The target is a TonB family protein from Alteromonadales: MKHLALILLGFALVGCKSTPEKFLSTSAVKIEQAELSKYWLQKDDEFSFEISTRKTPTKNGTVFLNYLIDSNGEIFDAKIMNSTPNHSWDKFALKALENTKYINAESNPNKTPVIVTTKIDFEAK

The starting binder is a nanobody (VHH): QVQLVESGGGLVQAEGSLRLSCLVSGDYIFANFMGWYRQAPGKQREFVARIGFFGGINYADSVRGRFTISKDNSKKTLYLQMGSLQPEDTAVYYCRLTGSRVYWGQGTQVTVSS

Modelled complex:
């Protein structure tokens, strides 16, 4: 059993080194933002990054993000669909998404992957 | 830093309605969640409703269909529209904001009489 235990430990360590791969239990469903909570819930965690008010844009903005939530709640294929003014809020929107984790809703026991466009409004000041 | 001030609580008869407000003041905030929690006498504080930064809304099963959470970013205010109130909705209602840290308001009392 010494070799078997060593092999299992080795595979676990190798698995922890790799980036997550996209996993789709079924074909992804394109949904509206209002339907998101029927499928996937943001995990209620504190963010680990800081936002300095001195380095944020000085005008209110709106960003439309399109992304995939896979069957493990991992985010893939994020892209900016529209952003005003002049893409000034893009990096903050993407940073927020990068720090977001999803868990499947009780109404989504099959862990259906989704594609969604979310509208995000930013308030400067 | 950030302060949360609830208002709109009070005494209301069963089947009545109330609208709670939570004014967010302080520096600009990138909030993961804004939400409402409540604590009835002798009970643990429980989740009521939340709205996520990406627009996802969740309700506790006990309030789904009766309560509506919303926000007005220009007024920096979170709302809870409570309809079809029952005596079991009696509690202190707390506003919660989750960003780089968790912020709580001081709470507002809601009392529903039969």
């Amino acid at each position: 059993m010494k070799h078997l235990a060593l092999i299992l430990l080795g595979f676990a360590l190798v698995g922890c080194k790799s980036t997550p791969e996209k996993f789709l239990s079924t074909s992804a469903v394109k949904i509206e933002q209002a339907e998101l909570s029927k499928y996937w819930l943001q995990k209620d965690d504190e963010f680990s990054f800081e936002i300095s008010t001195r380095k944020t844009p000085t005008k209110n903005g709106t960003v439309f993000l399109n992304y995939l939530i896979d069957s493990n709640g991992e985010i893939f294929d994020a892209k900016i669909m529209n952003s005003t003014p002049n893409h000034s809020w893009d990096k903050f929107a993407l940073k927020a998404l990068e720090n977001t984790k999803y868990i499947n809703a009780e109404s989504n026991p099959n862990k259906t992957p989704v594609i969604v466009t979310t509208k995000i409004d930013f308030e400067a000041k | 830093q950030v302060q949360l001030v609830e208002s709109g609580g009070g005494l209301v008869q069963a089947e009545g309605s109330l609208r709670l407000s939570c004014l967010v003041s302080g520096d600009y905030i990138f909030a993961n969640f804004m939400g409402w929690y409540r604590q009835a006498p002798g009970k643990q504080r429980e989740f009521v409703a939340r709205i996520g930064f990406f627009g996802g809304i969740n309700y506790a099963d006990s309030v789904r269909g009766r309560f509506t959470i919303s926000k007005d970013n220009s007024k920096k205010t979170l709302y809870l529209q409570m309809g079809s109130l029952q005596p079991e909705d009696t509690a202190v209602y707390y506003c919660r904001l989750t960003g780089s840290r968790v912020y709580w308001g001081q709470g507002t009392q809601v009392t529903v009489s039969s």

The nanobody sits against a largely hydrophobic patch formed by the target's helical A96 and L97, strand residues I120 and F122, and loop residues F47 and F49. Beside it runs a polar stretch, Q42 to D44. Numbering is sequential along each chain and follows no antibody scheme. All structures and outcomes here are computed, with no affinity measured.

The first variant changes F to Y at position 30, F to S at 33, N to L at 58 and R to K at 96. Binder F30 packs against target F47, F49 and I51, F33 against Q42 to D44, and N58 against L41, while R96 forms a salt bridge with D44. The result is a poorer predicted binder with no reliable placement. Losing the ring at 33 could cost packing, but the edits cannot be separated.

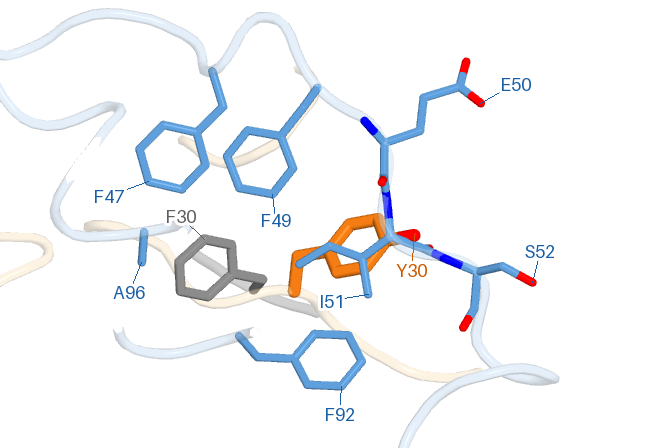
F to Y at position 30, overlaid on the earlier pose near target F47, F49 and I51, with the old side chain gray, the new one orange and target residues blue. Each close-up shows one of several predicted models, with close polar atoms joined by dashes; only those that persist from model to model count as bonds in the text.

Again from the starting design, we have F to I at position 54 and T to E at 98. Binder F54, in CDR2, lies against target A96, L97, T100, T118 and I120, and T98 hydrogen-bonds to target D44. The modelled interface deteriorates, and the pose becomes uncertain. Isoleucine may fill the patch less well, and glutamate would bring negative charge near target D44 and E46.

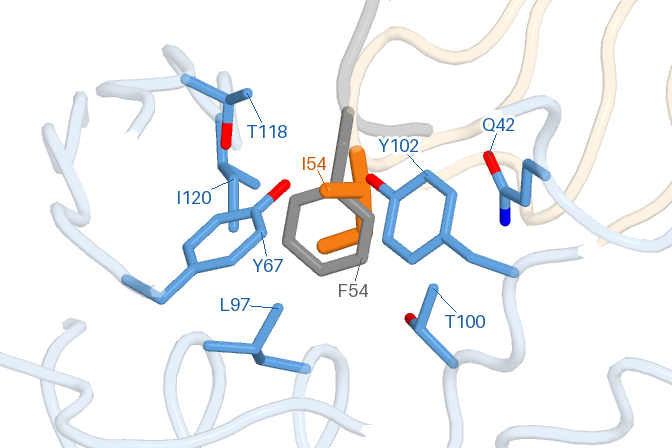
F to I at position 54, with target L97, T100, T118 and I120.

Next come Y to A at position 28, which grazes target E123, and F to V at 53, which packs on target A96, I120 and F122. This is a poorer predicted binder, without a trustworthy pose. Valine may be too short to span that surface.

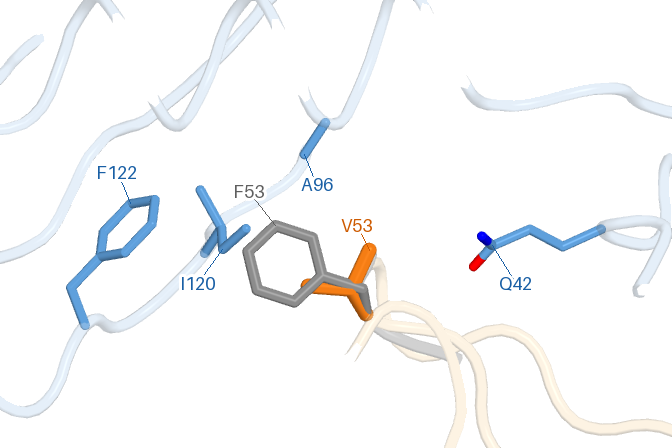
F to V at position 53, with target A96, I120 and F122.

Another variant combines I to F at position 29, G to A at 52, F to K at 53 and G to S at 99. Binder I29 has no steady contact, G52 skims target Q42, F53 covers the hydrophobic patch, and G99 pairs its backbone with target F47. The modelled interface improves, making this the current lead.

Binder F29 now packs on target I51, T56, W89 and K125 and forms a backbone hydrogen bond with E123. A52 rests on target Q42, and S99 makes a backbone hydrogen bond to target S48. K53 still packs on target I120 and adds hydrogen bonds to T100 and the backbone of A96. Lysine probably suits this spot because its methylenes cover nonpolar surface while its amine reaches polar partners, though the four edits share the credit.

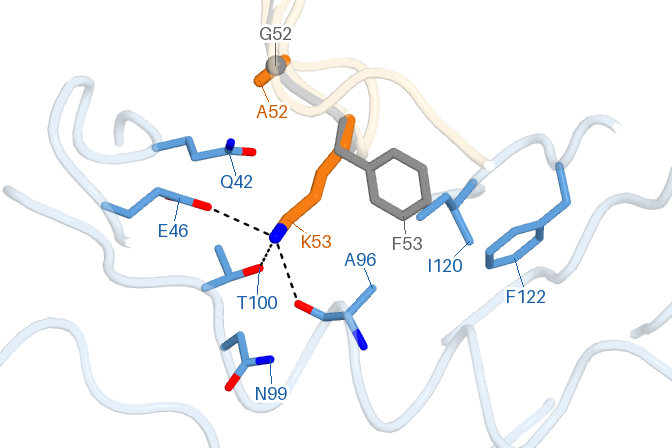
F to K at position 53 and G to A at 52, with target Q42, A96, T100 and I120.

On this new background come R to Y at position 50 and I to R at 57. Binder R50 forms a salt bridge with target D44, and the I57 backbone bonds to target S37. The pair gives a poorer predicted binder. R57 keeps the backbone bond, but Y50 only brushes target L41 and Q42, so the lost charge pair is the likelier cause.

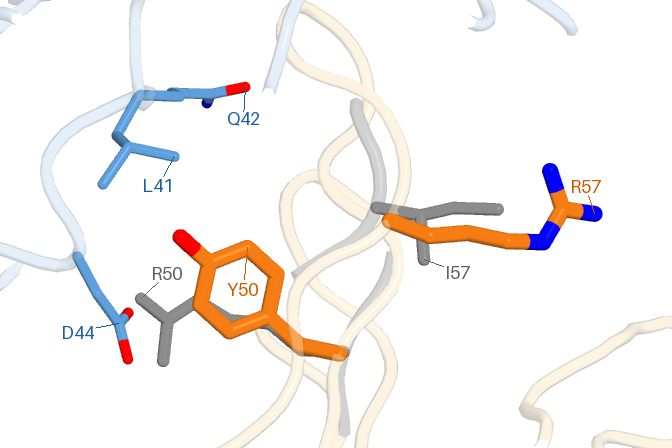
R to Y at position 50 and I to R at 57, with target L41, Q42 and D44.

N to H at position 58 and S to A at 100 alter residues in light contact with target L41 and S48, respectively. The modelled interface deteriorates sharply. H58 packs on target L41, A100 remains peripheral, and binder F54 loses touch with target L65. These small shifts do not explain so large a drop.

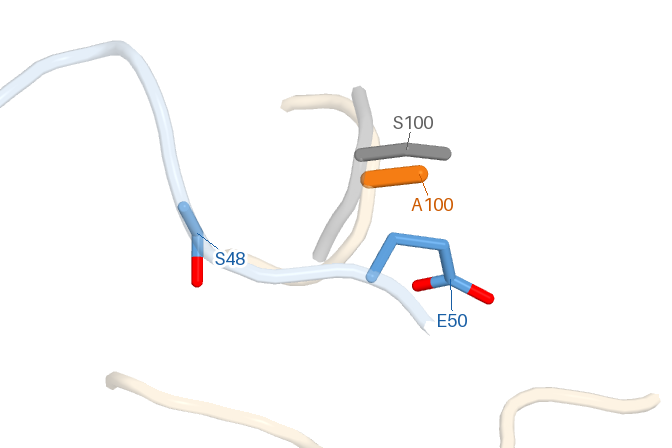
S to A at position 100, with target S48 and E50.

The next set is D to T at position 27, Y to K at 28, F to R at 33 and F to Y at 54. The first two touch target K125 and E123, F33 lies along target Q42 to D44, and F54 sits among target L65, L97 and I120. Here we get a much poorer predicted binder that finds no convincing pose. Among other possibilities, a tyrosine hydroxyl may be costly to bury at 54.

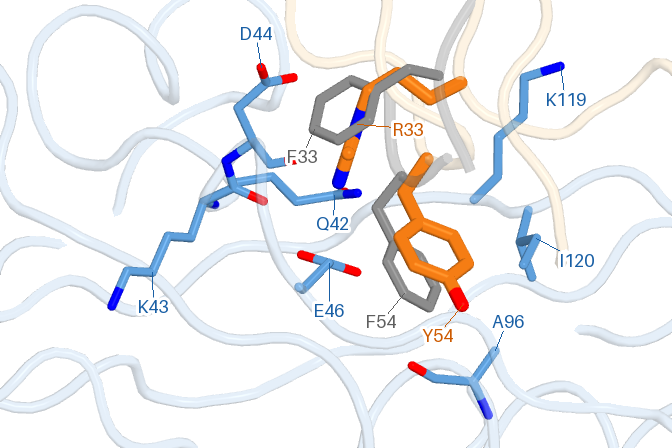
F to Y at position 54 and F to R at 33, overlaid on the earlier pose near target Q42, D44, A96 and I120.

Then D to F at position 27, R to Q at 50, F to I at 54 and S to D at 99 are made together. The old residues contact target K125, D44, the patch around L97, and S48, respectively. The modelled interface deteriorates badly, leaving the placement unresolved. Glutamine cannot form the salt bridge, and isoleucine may again fit poorly.

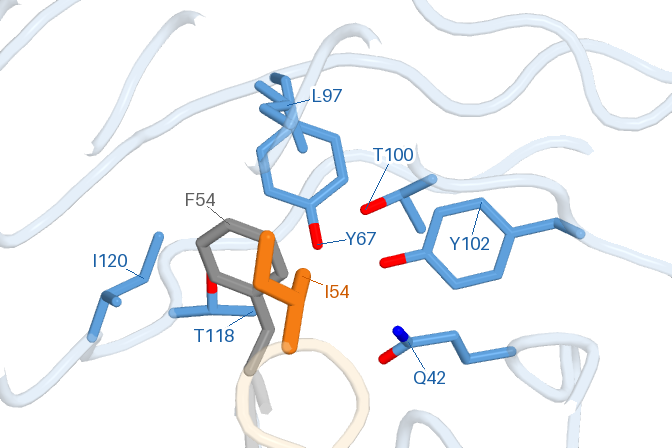
F to I at position 54, with target Y67, L97, T118 and I120.

F to S at position 30 is paired with S to Y at 100. In the current lead, F30 packs on target F49, A96, I120 and F122, while S100 just reaches target S48. This is a far poorer predicted binder, with no dependable pose. Serine would probably leave much of that hydrophobic surface uncovered.

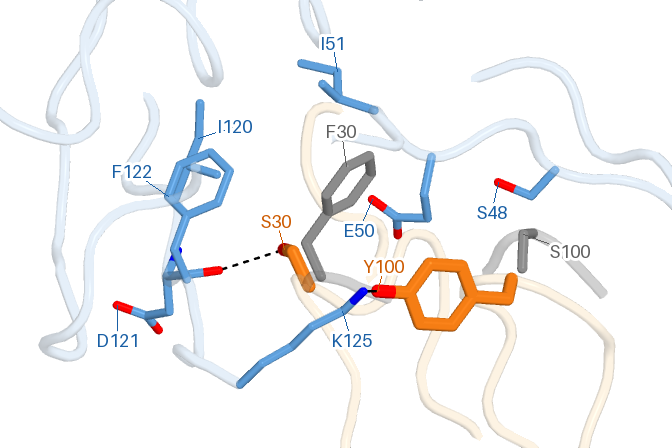
F to S at position 30 and S to Y at 100, with target S48, I120 and F122.

Within CDR1, we next have F to H at position 29, F to L at 30, N to H at 32 and F to H at 33. Binder F29 touches target W89, F30 touches F122, N32 hydrogen-bonds to Q42, and F33 packs beside it. The modelled interface deteriorates greatly and no clear pose emerges. Replacing three phenylalanines with smaller or more polar residues plausibly removes too much packing.

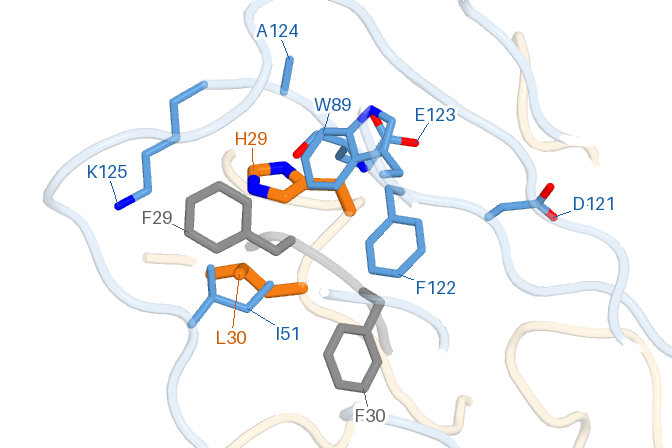
F to L at position 30 and F to H at 29, overlaid on the earlier pose near target I51, W89 and F122.

A to G at position 52 and K to F at 53 restore the starting residues. At present A52 packs on target Q42, and K53 bonds to target T100 and A96. The reversion is a poorer predicted binder. F53 regains target F122 but cannot make lysine's side-chain hydrogen bonds, and binder F30 loses target A96 and I120. So A52 and K53 help as a pair, perhaps partly by letting F30 settle onto the patch.

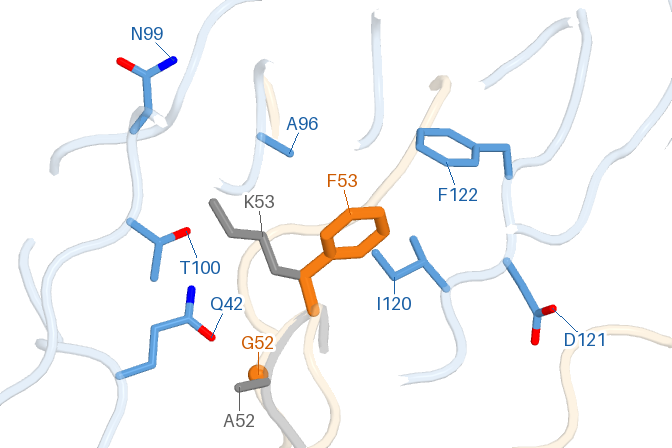
K to F at position 53 and A to G at 52, with target Q42, A96, T100 and F122.

Now take D to S at position 27, which packs on target K125, and F to M at 29, which touches target I51, T56, W89 and K125. This variant is a better predicted binder and becomes the current lead, retaining A52, K53 and S99.

M29 keeps the backbone bond to target E123 and packs on W89, F92 and F122. A flexible, unbranched side chain may slip between these rings more easily than phenylalanine. S27 makes only light contact, but binder K76 gains a salt bridge with target E123, so removing a nearby negative charge may also help.

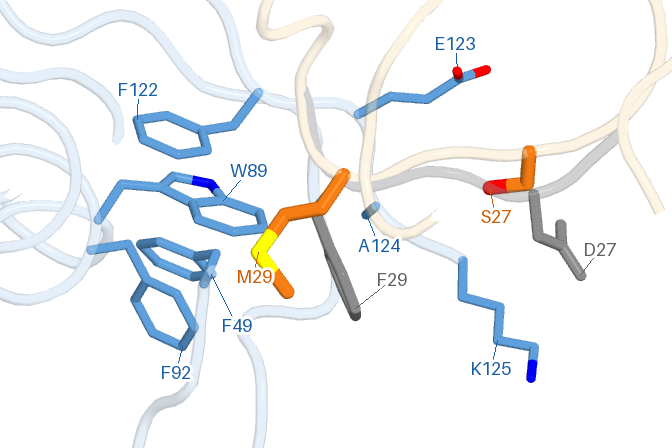
F to M at position 29 and D to S at 27, with target W89, F92, F122 and E123.

From there come F to H at position 33, A to Q at 52, F to L at 54 and S to I at 99. F33 and A52 both rest on target Q42, F54 occupies the patch by target L97, and S99 grazes target F47. The modelled interface deteriorates severely, with the pose left in doubt. Glutamine may crowd target Q42, and leaves little certainty about any one edit when leucine also removes the ring at 54.

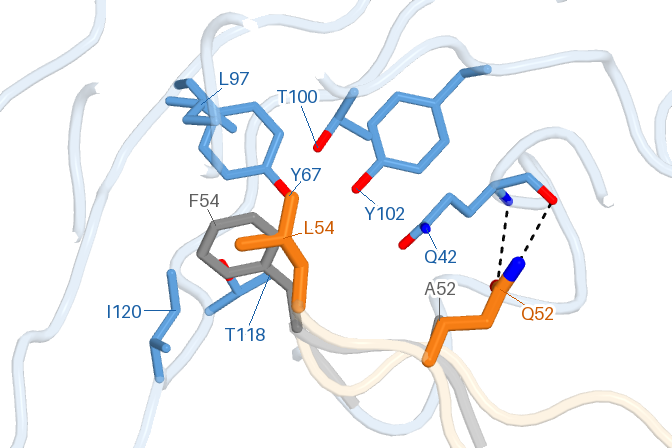
F to L at position 54 and A to Q at 52, with target Q42, L97 and I120.

Y to D at position 28, F to L at 30, N to S at 58 and T to D at 98 follow. Y28 skims target E123, F30 spans target F47, F49 and F122, N58 meets target L41, and T98 meets target F47. A much poorer predicted binder results, lacking a reliable pose. Both aspartates would lie near acidic parts of the target, and leucine offers less surface than phenylalanine.

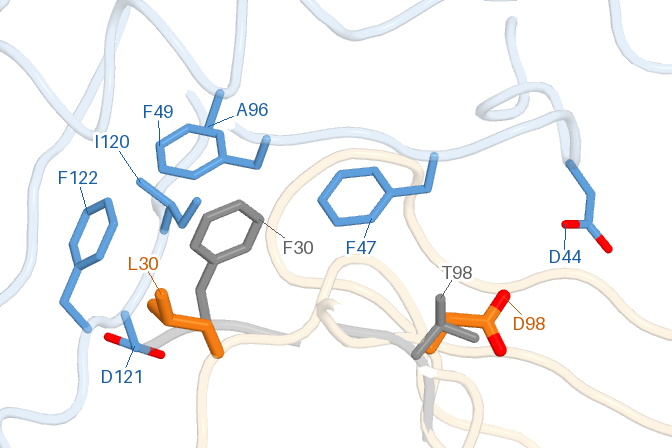
F to L at position 30 and T to D at 98, overlaid on the earlier pose near target D44, F47, F49 and F122.

Consider M to I at position 29 and K to I at 53. M29 sits among target W89, F92 and F122, and K53 bonds to target Q42, A96 and T100. The modelled interface deteriorates steeply. I29 keeps target W89 but loses F92 and F122, while I53 retains only target I120. Short, branched side chains seem to lack the reach needed, and isoleucine has no amine for hydrogen bonding.

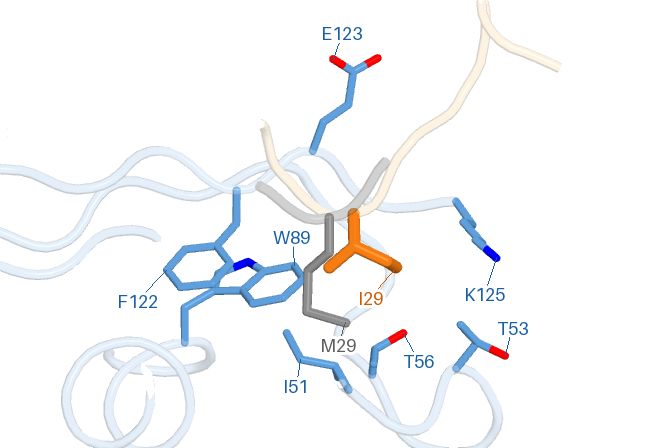
M to I at position 29, with target I51, W89, F122 and K125.

Another variant carries F to H at position 30, F to D at 33, F to P at 54 and R to S at 96. F30 and F54 cover the hydrophobic patch, F33 packs on target Q42 and D44, and R96 now only brushes D44. It is a far poorer predicted binder and cannot be placed with confidence. Three packing rings change at once, and D33 could repel target D44.

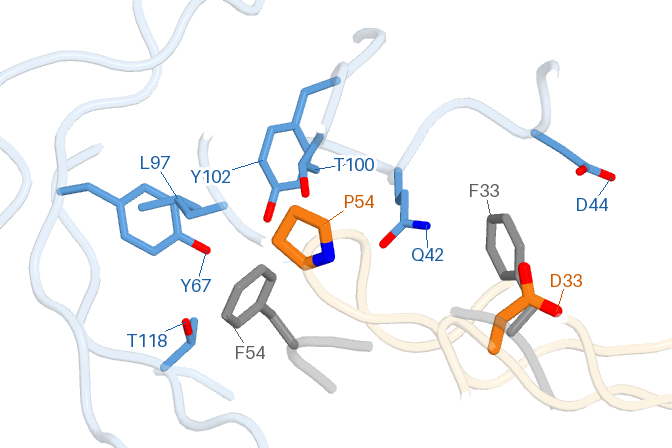
F to P at position 54 and F to D at 33, overlaid on the earlier pose near target D44, L97 and T118.

Next are S to F at position 27, Y to D at 28, N to F at 32 and R to N at 96. N32 bonds to target Q42 through both backbone and side chain, while the others lightly touch target E123 to K125 or D44. The modelled interface deteriorates markedly, with no settled pose. Phenylalanine cannot replace the amide's hydrogen bond, which may contribute.

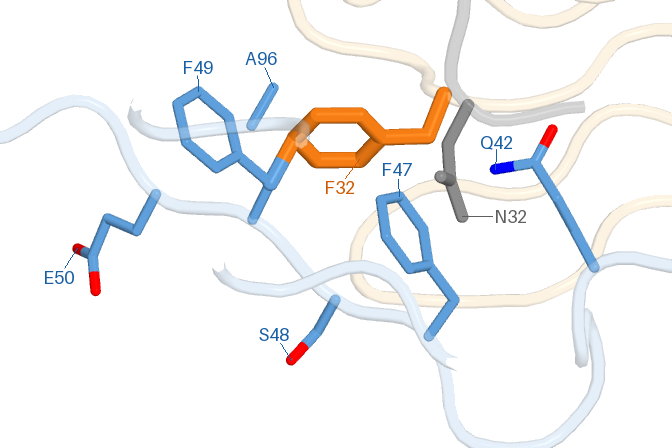
N to F at position 32, with target Q42, F47 and F49.

Y to H at position 28, N to F at 32, A to N at 52 and F to M at 54 are also combined. Y28 is near target E123, N32 and A52 contact target Q42, and F54 packs by target L97. This is a much poorer predicted binder whose placement is uncertain. Two larger side chains may crowd target Q42.

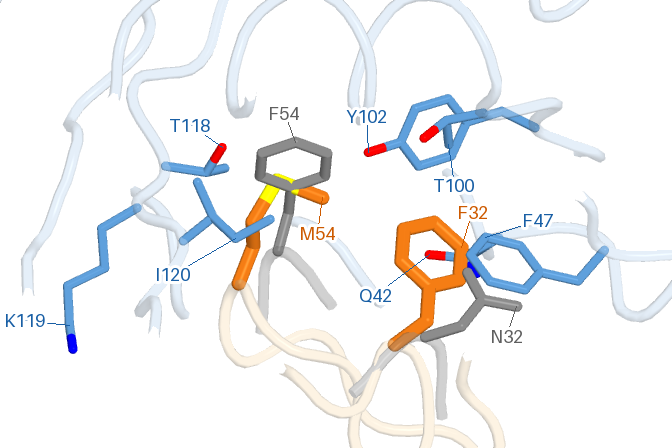
F to M at position 54 and N to F at 32, overlaid on the earlier pose near target Q42, F47 and T118.

N to P at position 32 and N to V at 58 replace residues that hydrogen-bond to target Q42 and pack on target L41, respectively. The modelled interface deteriorates substantially. P32 still touches target F47 but, having neither a backbone NH nor a side-chain amide, loses both bonds to Q42. Binder K53 also lets go of Q42, and V58 hardly reaches target L41. Disruption around Q42 is the likely cause.

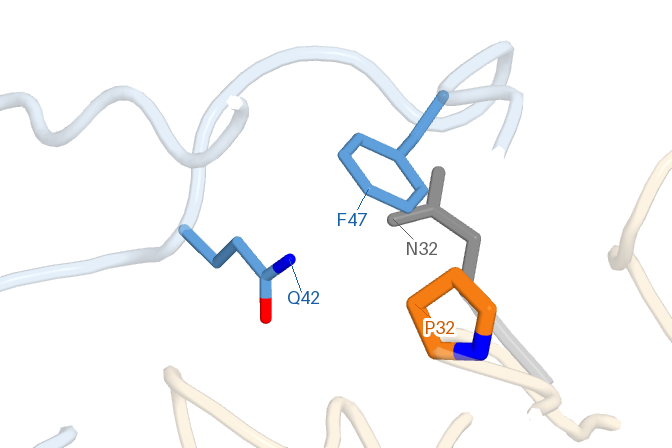
N to P at position 32, with target Q42 and F47.

The best design overall is the current lead, carrying S27, M29, A52, K53 and S99: QVQLVESGGGLVQAEGSLRLSCLVSGSYMFANFMGWYRQAPGKQREFVARIAKFGGINYADSVRGRFTISKDNSKKTLYLQMGSLQPEDTAVYYCRLTSSRVYWGQGTQVTVSS

It is a far better predicted binder than the start, although confidence in its modelled interface is only moderate.

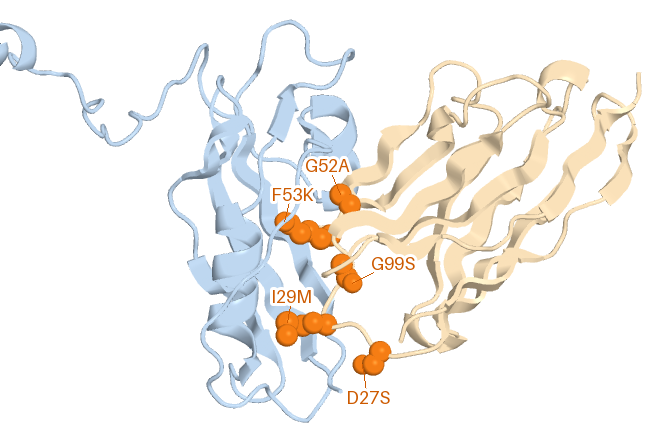
The whole final complex, with the target pale blue, the binder pale orange and side chains that differ from the start as orange spheres.

For this target, the predictions favor hydrophobic CDR1 and CDR2 side chains bordered by well-placed polar groups. Binder position 29 suits a flexible methionine among target W89, F92 and F122. Phenylalanines at 30 and 54 cover the patch around target A96 and I120, and another at 33 lies on target Q42 and D44. Every variant replacing one of these three rings fares worse, though always alongside other edits.

On the polar side, the predictions favor a long hydrogen-bond donor, lysine, at binder position 53 to reach target A96 and T100, with a small alanine at 52. They also favor asparagine at 32 for target Q42, and positive charges at 50 and 76 opposite target D44 and E123. They argue against short, branched residues at 29 and 53, bulky additions around target Q42, and new acidic residues near the target's carboxylates.